The starting design was a nanobody modelled against a putative zinc ribbon domain-containing protein from Flavobacterium. It sat with its CDR1 and CDR3 loops across a surface built from the target's helices and loops.

Target sequence: MENKILCQSCGMPLDTEAVKGTEKNGLKNNEYCKYCYENGAFKDSNMNLDEMRNNVKNQMKKLELHENAIQKAVNILPMLKRWKS

Starting nanobody: QVQLVESGGGMVQPGGSLRLSCAASGFVWGLYRDSWVRRAPGKGPEWVSYISSDGSSTDYADSVKGRFTISRDNAKNTLYLQMNSLKPEDTALYYCARTTLGYMWITKTIWGQGTQVTVSS

The predicted pose of the binder on its target:
Amino acid sequence: MENKILCQSCGMPLDTEAVKGTEKNGLKNNEYCKYCYENGAFKDSNMNLDEMRNNVKNQMKKLELHENAIQKAVNILPMLKRWKS
Amino acid sequence: QVQLVESGGGMVQPGGSLRLSCAASGFVWGLYRDSWVRRAPGKGPEWVSYISSDGSSTDYADSVKGRFTISRDNAKNTLYLQMNSLKPEDTALYYCARTTLGYMWITKTIWGQGTQVTVSS
């Protein structure tokens, strides 16, 4: 799966239409997932990078994933479009 | 903290029907693929069917094609298996499973505890 697209806010894979967020007109957004982006806007527009790190960590902990995997996912976040300086 | 609970099993005569339900509790961000797997007495697990998270892709084991229908209701976070034309060979403990594909393409499969289906005269 060499050309996987990631949500540019939280790093969730966007492999199918079902996970994609929506624009104001209801069309699927190819850059952000439905957990971050809906109706043309970020659901938590005031969120900062550290808060997103914690959110990703908490989601992965719900599945009891290893700390190494959690760190890999969290470490991608600063490189995503939403959080780049 | 994500849990799956099956229901709808029971005893039925050959040719009868049952509808199994699998209620998921807890919410985790991620794509889901839901499956039914069964374990007959004295046998290992046998995959029965799967459905993609948006419902657009389904598949069935050859032994159940045309008789079983998998479906989902995402508003209720519930998976279903409609079983028609049941045969004694369908007697098994039926498990639902949810495979989450999430961060870093890591998959995690969560299993229910199963519901018994018994098909006999």

All structures and binding effects here came from computer-built interfaces, and none was measured. Residues are numbered sequentially along each chain, with no antibody numbering scheme.

In CDR1, the binder's Trp29 lay against the target's Cys10, Tyr35 and Gln59. In CDR3, Tyr103 reached between the target's Cys10 loop and the helix carrying Val56 and Met60, while Met104 met the target's Lys72, Ala73 and Ile76. The binder's Val28, Thr100, Ile106 and Lys108 gathered around the target's Leu63 and Leu65. Each step was made on the best design so far, called the baseline, and compared with it.

The first step was Trp105Ile, in CDR3. The tryptophan had rested on the target's Lys4, Leu6 and Pro13 and hydrogen-bonded to Asp15. With this swap in place, the nanobody was predicted to bind more loosely, so the baseline stood. The variant could not be placed reliably. Isoleucine branches close to the backbone and may have suited the loop's shape poorly.

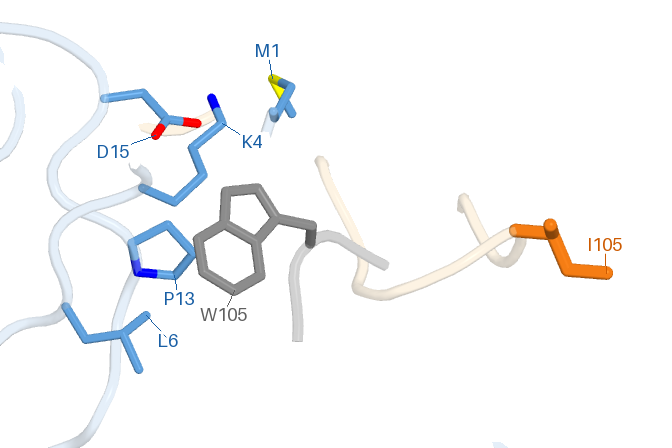
Trp105Ile is overlaid on the earlier pose near the target's Lys4, Leu6, Pro13 and Asp15, with the old side chain gray, the new one orange and target residues blue. Here and below, any dashes link polar atoms that lie close in one sampled model; a bond that most other predictions lack is treated as absent in the text.

Phe27Trp enlarged a CDR1 ring that had touched the target's Tyr35, at a residue whose backbone hydrogen-bonded to the target's Lys62. The computed verdict was detrimental, and phenylalanine stayed. No dependable structure emerged, though the larger indole may have been hard to fit beside that tyrosine.

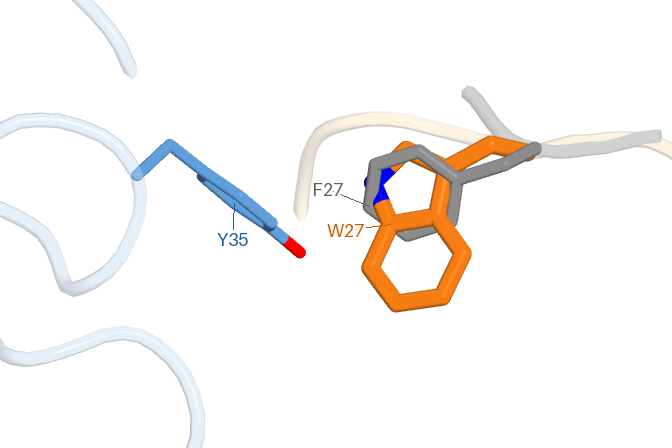
Phe27Trp is overlaid on the earlier pose beside the target's Tyr35.

Gly30Tyr added a side chain to a CDR1 position whose backbone had hydrogen-bonded to the target's Tyr35. The variant was expected to bind more weakly than the baseline and was dropped. Its placement was uncertain. Glycine allows close approach and unusual backbone angles, and either might have mattered here.

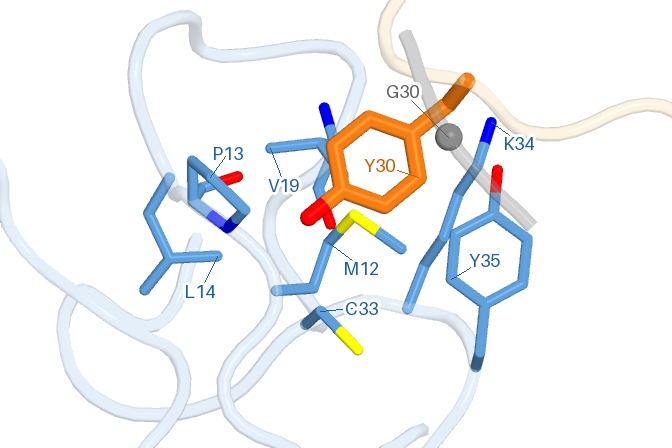
Gly30Tyr is overlaid on the earlier pose near the target's Met12, Val19 and Tyr35.

Tyr103Phe removed the hydroxyl from the CDR3 ring that had contacted the target's Cys10, Gly11, Met12, Val56 and Met60. Once this swap was made, the nanobody was predicted to bind far more tightly, and the variant became the baseline. Phenylalanine kept most of those neighbors, exchanging Gly11 for Gln59. Elsewhere, the binder's Trp29 reached the target's Cys36, its Leu101 met the target's Pro13, and its Met104 formed a backbone-to-backbone hydrogen bond with the target's Gly11. Burying a hydroxyl without a partner is costly, so removing it probably let the ring and its loop settle into this largely nonpolar pocket.

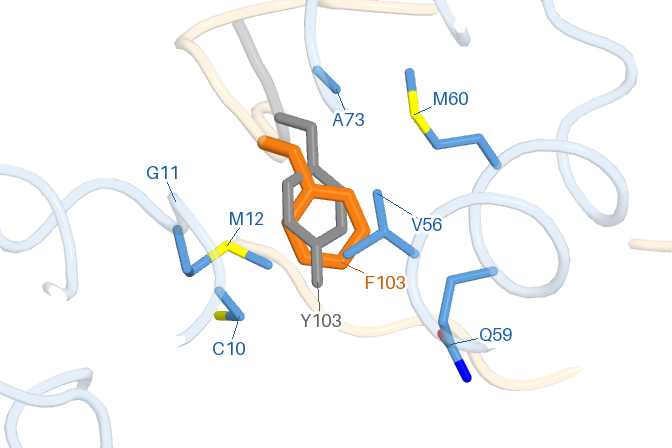
Tyr103Phe is shown among the target's Cys10, Gly11, Met12, Val56, Gln59 and Met60.

Trp29Thr put a small polar residue into CDR1. In this baseline the tryptophan spanned the target's Cys10, Tyr35, Cys36, Asn55 and Gln59, with a backbone hydrogen bond to Gln59. The prediction came back strongly detrimental, and the swap was discarded. There was no trustworthy pose to inspect, but threonine was probably too short to bridge the target's loops and helix.

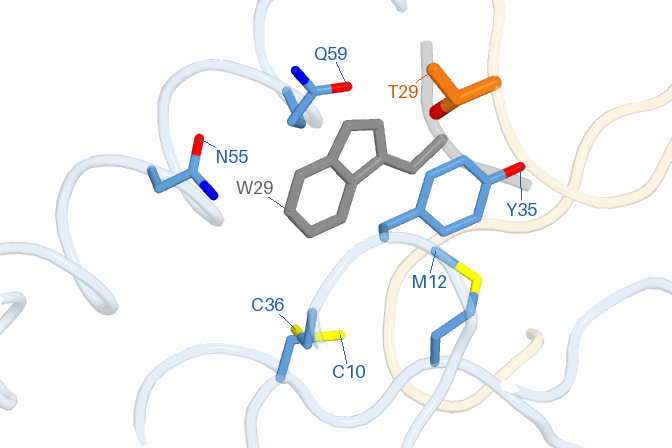
Trp29Thr is overlaid on the earlier pose among the target's Cys10, Tyr35, Cys36 and Gln59.

Trp29Val+Phe103Met replaced two binder rings that had shared the target's Cys10, the first also touching Tyr35 and the second Val56 and Met60. Binding was expected to be much weaker than the baseline's, so neither swap was kept. The complex could not be modelled with confidence. Greasy character alone apparently did not replace the rings' shapes, although the loss could not be divided between the swaps.

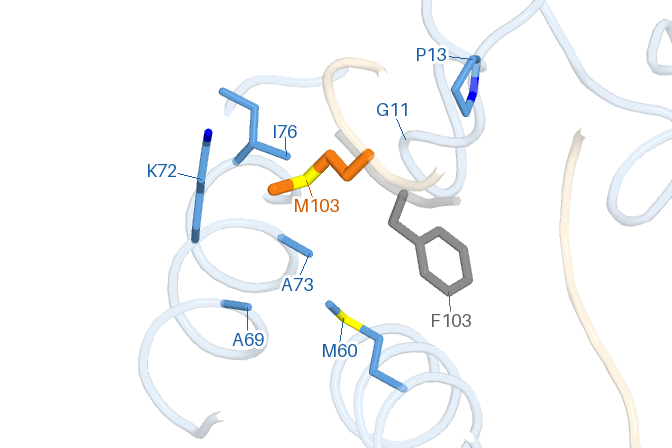
Phe103Met is overlaid on the earlier pose near the target's Gly11, Pro13, Met60 and Ala73.

Trp29Tyr placed a different aromatic where the indole had stretched from the target's Cys10 and Cys36 to Gln59. With tyrosine there, the nanobody was predicted to hold the target far more loosely, and the baseline was retained. The pose was again unresolved. A smaller ring with a polar tip may have been unable to cover the same surface.

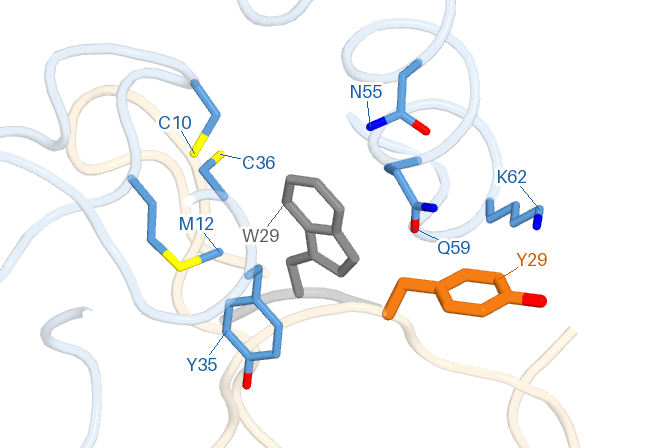
Trp29Tyr is shown with the target's Cys10, Tyr35, Cys36, Asn55 and Gln59.

Lys108Trp exchanged a flexible, charged CDR3 side chain, which had lain along the target's Leu63 and Leu65, for a bulky aromatic. The computed effect was severely detrimental, and lysine stayed. Tryptophan touched the same leucines, and the binder's Val28 gained the target's Gln59. However, the binder's Thr100 lost the target's Leu63, and its Ile106 lost the target's Met60. The rigid ring seemed to displace its neighbors without finding new partners of its own.

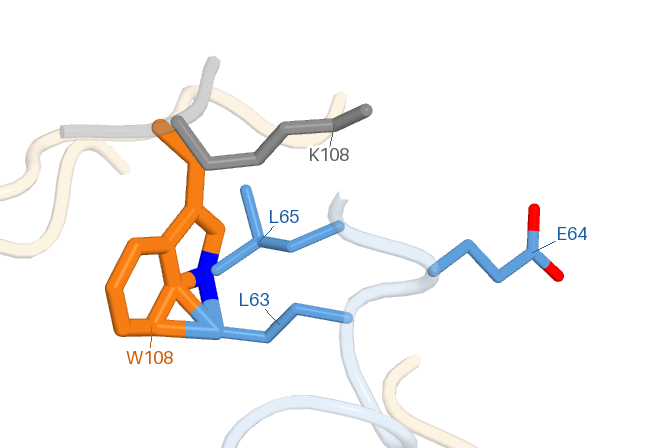
Lys108Trp is shown beside the target's Leu63, Glu64 and Leu65.

Ser53Asp introduced a negative charge into CDR2, where serine had made no lasting contact with the target. The variant was expected to bind more strongly and took over as the baseline. Aspartate made no lasting contact either, so the contacts did not explain the gain. Longer-range attraction to the target's Lys34 was one possibility.

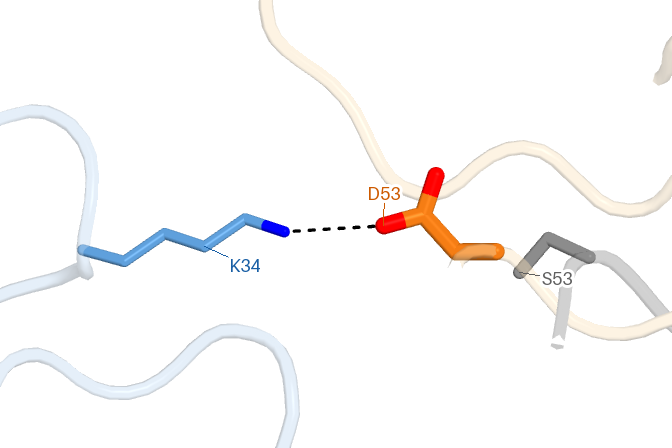
Ser53Asp is shown with the target's Lys34.

Leu31Phe enlarged a CDR1 residue that by now leaned on the target's Val19. After this swap, modelled binding was looser, and leucine was kept. The ring still touched Val19 and also reached the target's Asp15. Setting a nonpolar ring against a carboxylate that prefers water may have cost more than the added contact returned.

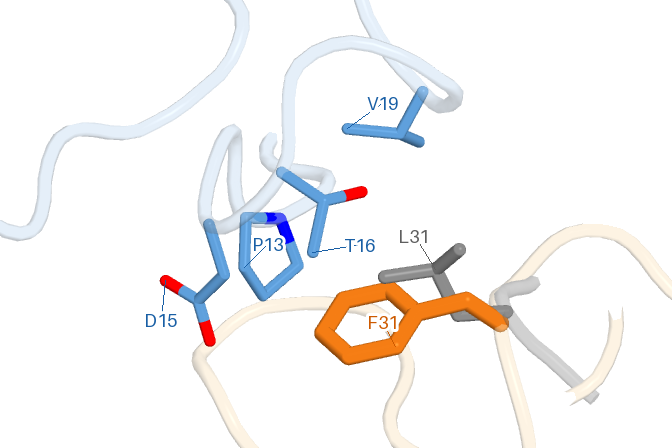
Leu31Phe is shown near the target's Pro13, Asp15, Thr16 and Val19.

Phe103Thr shortened the CDR3 side chain enclosed by the target's Cys10, Met12, Val56, Gln59 and Met60. The predicted verdict was heavily detrimental, leaving the baseline unchanged. No reliable arrangement was found. Threonine would presumably leave much of the pocket empty while bringing a hydroxyl into it.

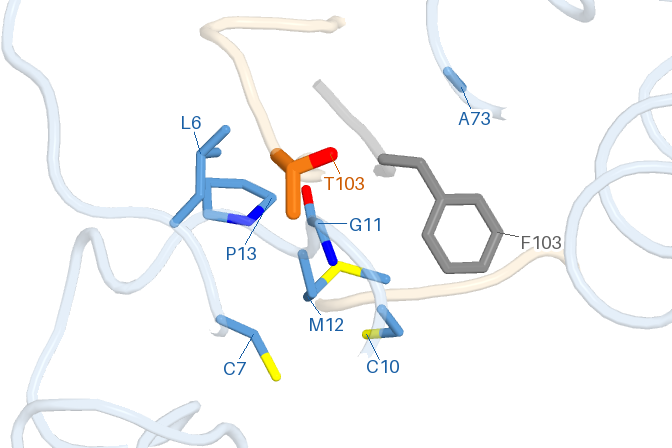
Phe103Thr is overlaid on the earlier pose near the target's Cys10, Gly11, Met12 and Pro13.

Trp105Gly removed a CDR3 side chain that in this baseline rested on the target's Leu6 and Pro13. Binding was expected to be about on par with the baseline, and the swap was not taken up. Glycine only grazed the target's Lys4 and Pro13. The indole's packing apparently added little, or extra loop flexibility offset its loss. The earlier isoleucine result therefore more likely reflected what was put in than what was taken out.

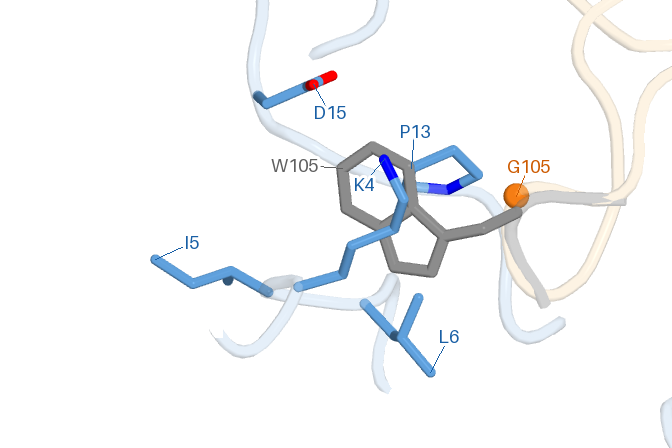
Trp105Gly is shown with the target's Lys4, Leu6, Pro13 and Asp15.

Phe103Tyr returned the hydroxyl to the binder's ring between the target's Cys10 loop and Met60 helix. With it restored, the nanobody was predicted to bind far more loosely, so phenylalanine remained. Tyrosine touched the target's Gly11 in place of Gln59, and the binder's Trp29 lost the target's Cys36. This mirrored the earlier swap and suggested that the fit at binder position 103 affected how Trp29 was seated.

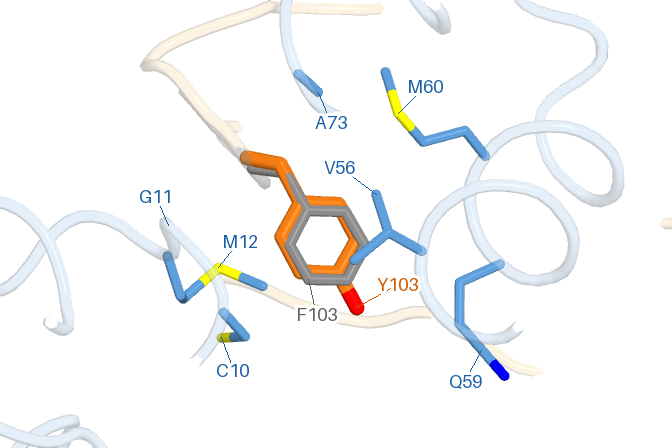
Phe103Tyr is shown among the target's Cys10, Gly11, Met12, Val56 and Met60.

Trp29Met offered a flexible nonpolar chain where the binder's indole had met the target's Cys10, Tyr35, Cys36, Asn55 and Gln59. It was computed to be detrimental and was set aside. Methionine preserved the Tyr35 and Gln59 contacts and the backbone hydrogen bond, but lost Asn55 and both cysteines. The binder's Val2 also left the target's Leu63. The slimmer side chain seemed to fill only part of the site.

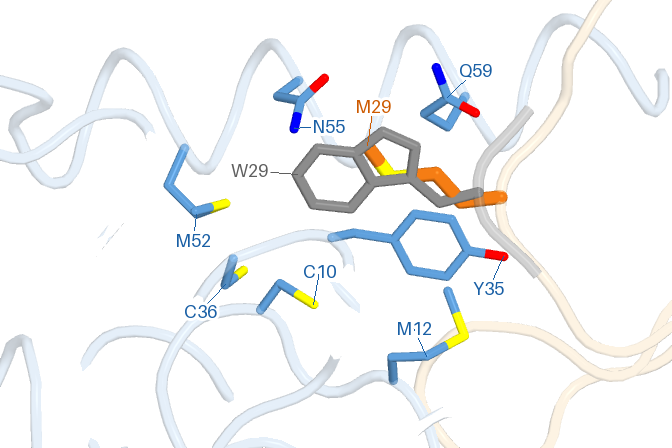
Trp29Met is shown with the target's Cys10, Tyr35, Cys36, Asn55 and Gln59.

Arg33Glu+Ile110Asn reversed a CDR1 charge that had no persistent target partner and put a polar amide where CDR3 had touched the target's Leu63. The pair was expected to bind much more weakly than the baseline and was rejected. Its pose remained uncertain. Lost nonpolar packing or altered loop support could have been responsible, but neither swap was tested alone.

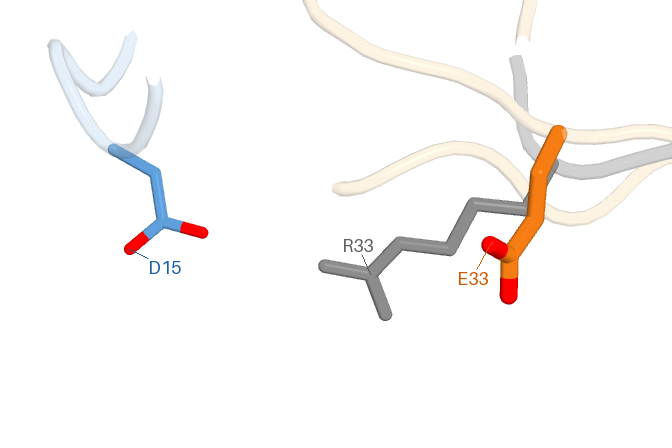
Arg33Glu is overlaid on the earlier pose with the target's Asp15.

Leu101Thr+Trp105Gly trimmed two CDR3 residues that had pressed on the target's Pro13, the tryptophan also reaching Leu6. With both swaps made, the nanobody was predicted to bind more tightly, and this became the baseline. Thr101 only brushed the target's Met12 and Pro13, and Gly105 scarcely met that proline. Since Trp105Gly alone had been about neutral, the gain pointed to Leu101Thr, by itself or together with the glycine. The lighter contacts did not explain it, though a less crowded loop may have sat more comfortably.

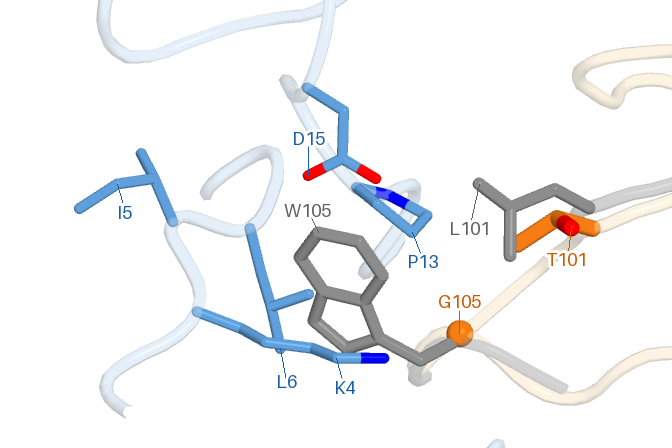
Leu101Thr+Trp105Gly is shown near the target's Lys4, Leu6, Pro13 and Asp15.

Trp29Phe substituted a plain phenyl ring for the binder's indole, then touching the target's Cys10, Tyr35, Cys36 and Gln59. The computed verdict was strongly detrimental, and tryptophan stayed. Phenylalanine kept Tyr35, Gln59 and the backbone hydrogen bond but missed both cysteines. The binder's Phe27 gained a backbone hydrogen bond to the target's Lys62, while its Val28 lost the target's Gln59. As with methionine, failure to reach the cysteines probably mattered, and being aromatic did not compensate.

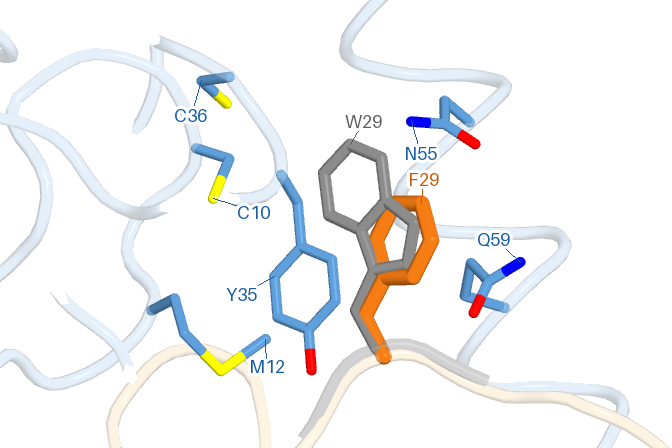
Trp29Phe is shown among the target's Cys10, Tyr35, Cys36 and Gln59.

Thr107Ser removed a methyl group from a CDR3 residue that had only skimmed the target's Leu65. Expected binding was about level with the baseline, which was kept. Serine skimmed the same leucine, and the binder's Lys108 gained a hydrogen bond to the backbone of the target's Glu64. The methyl apparently contributed little, and the new bond brought no evident benefit.

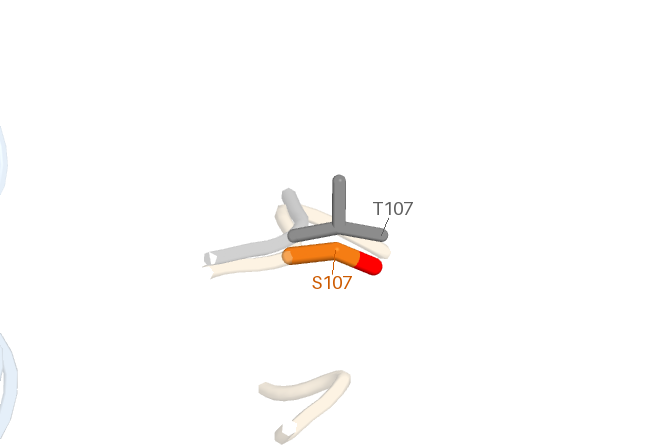
Thr107Ser is shown with no target residue close enough to be drawn.

The best design overall carried Ser53Asp+Leu101Thr+Tyr103Phe+Trp105Gly. It was predicted to bind far better than the start, and its interface was modelled with confidence.

Final nanobody: QVQLVESGGGMVQPGGSLRLSCAASGFVWGLYRDSWVRRAPGKGPEWVSYISDDGSSTDYADSVKGRFTISRDNAKNTLYLQMNSLKPEDTALYYCARTTTGFMGITKTIWGQGTQVTVSS

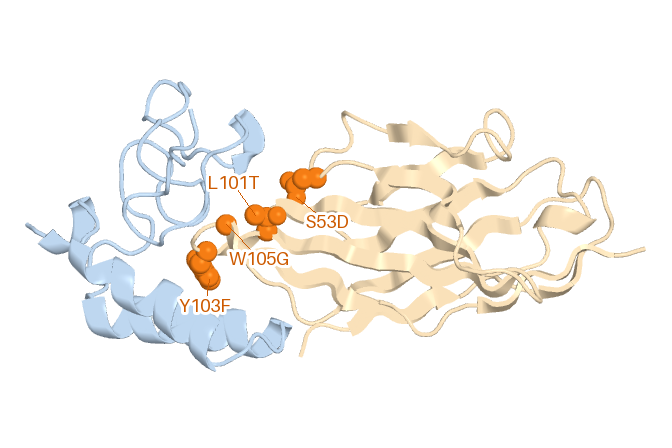
The whole final complex is shown with the target pale blue, the binder pale orange and the side chains that differ from the start as orange spheres.

For this target, the predictions favored two particular aromatic anchors sharing its Cys10. Binder position 29 called for tryptophan, broad enough to join the target's Cys10 and Cys36 to Tyr35 and Gln59. Position 103 called for phenylalanine, a ring without a polar tip, against the target's Met12, Val56 and Met60. In the modelled interface, the binder's Met104 supported these anchors by bonding to the backbone of the target's Gly11 and lying along its Lys72, Ala73 and Ile76. The binder's Val2, Val28, Thr100, Ile106 and Lys108 together covered the target's Leu63 and Leu65.

Around that core, the predictions favored aspartate at binder position 53 and the small pair Thr101 and Gly105. They argued against replacing Trp29, shrinking or hydroxylating Phe103, placing isoleucine at 105, combining Glu33 with Asn110, or introducing larger aromatics at 27, 30, 31 and 108.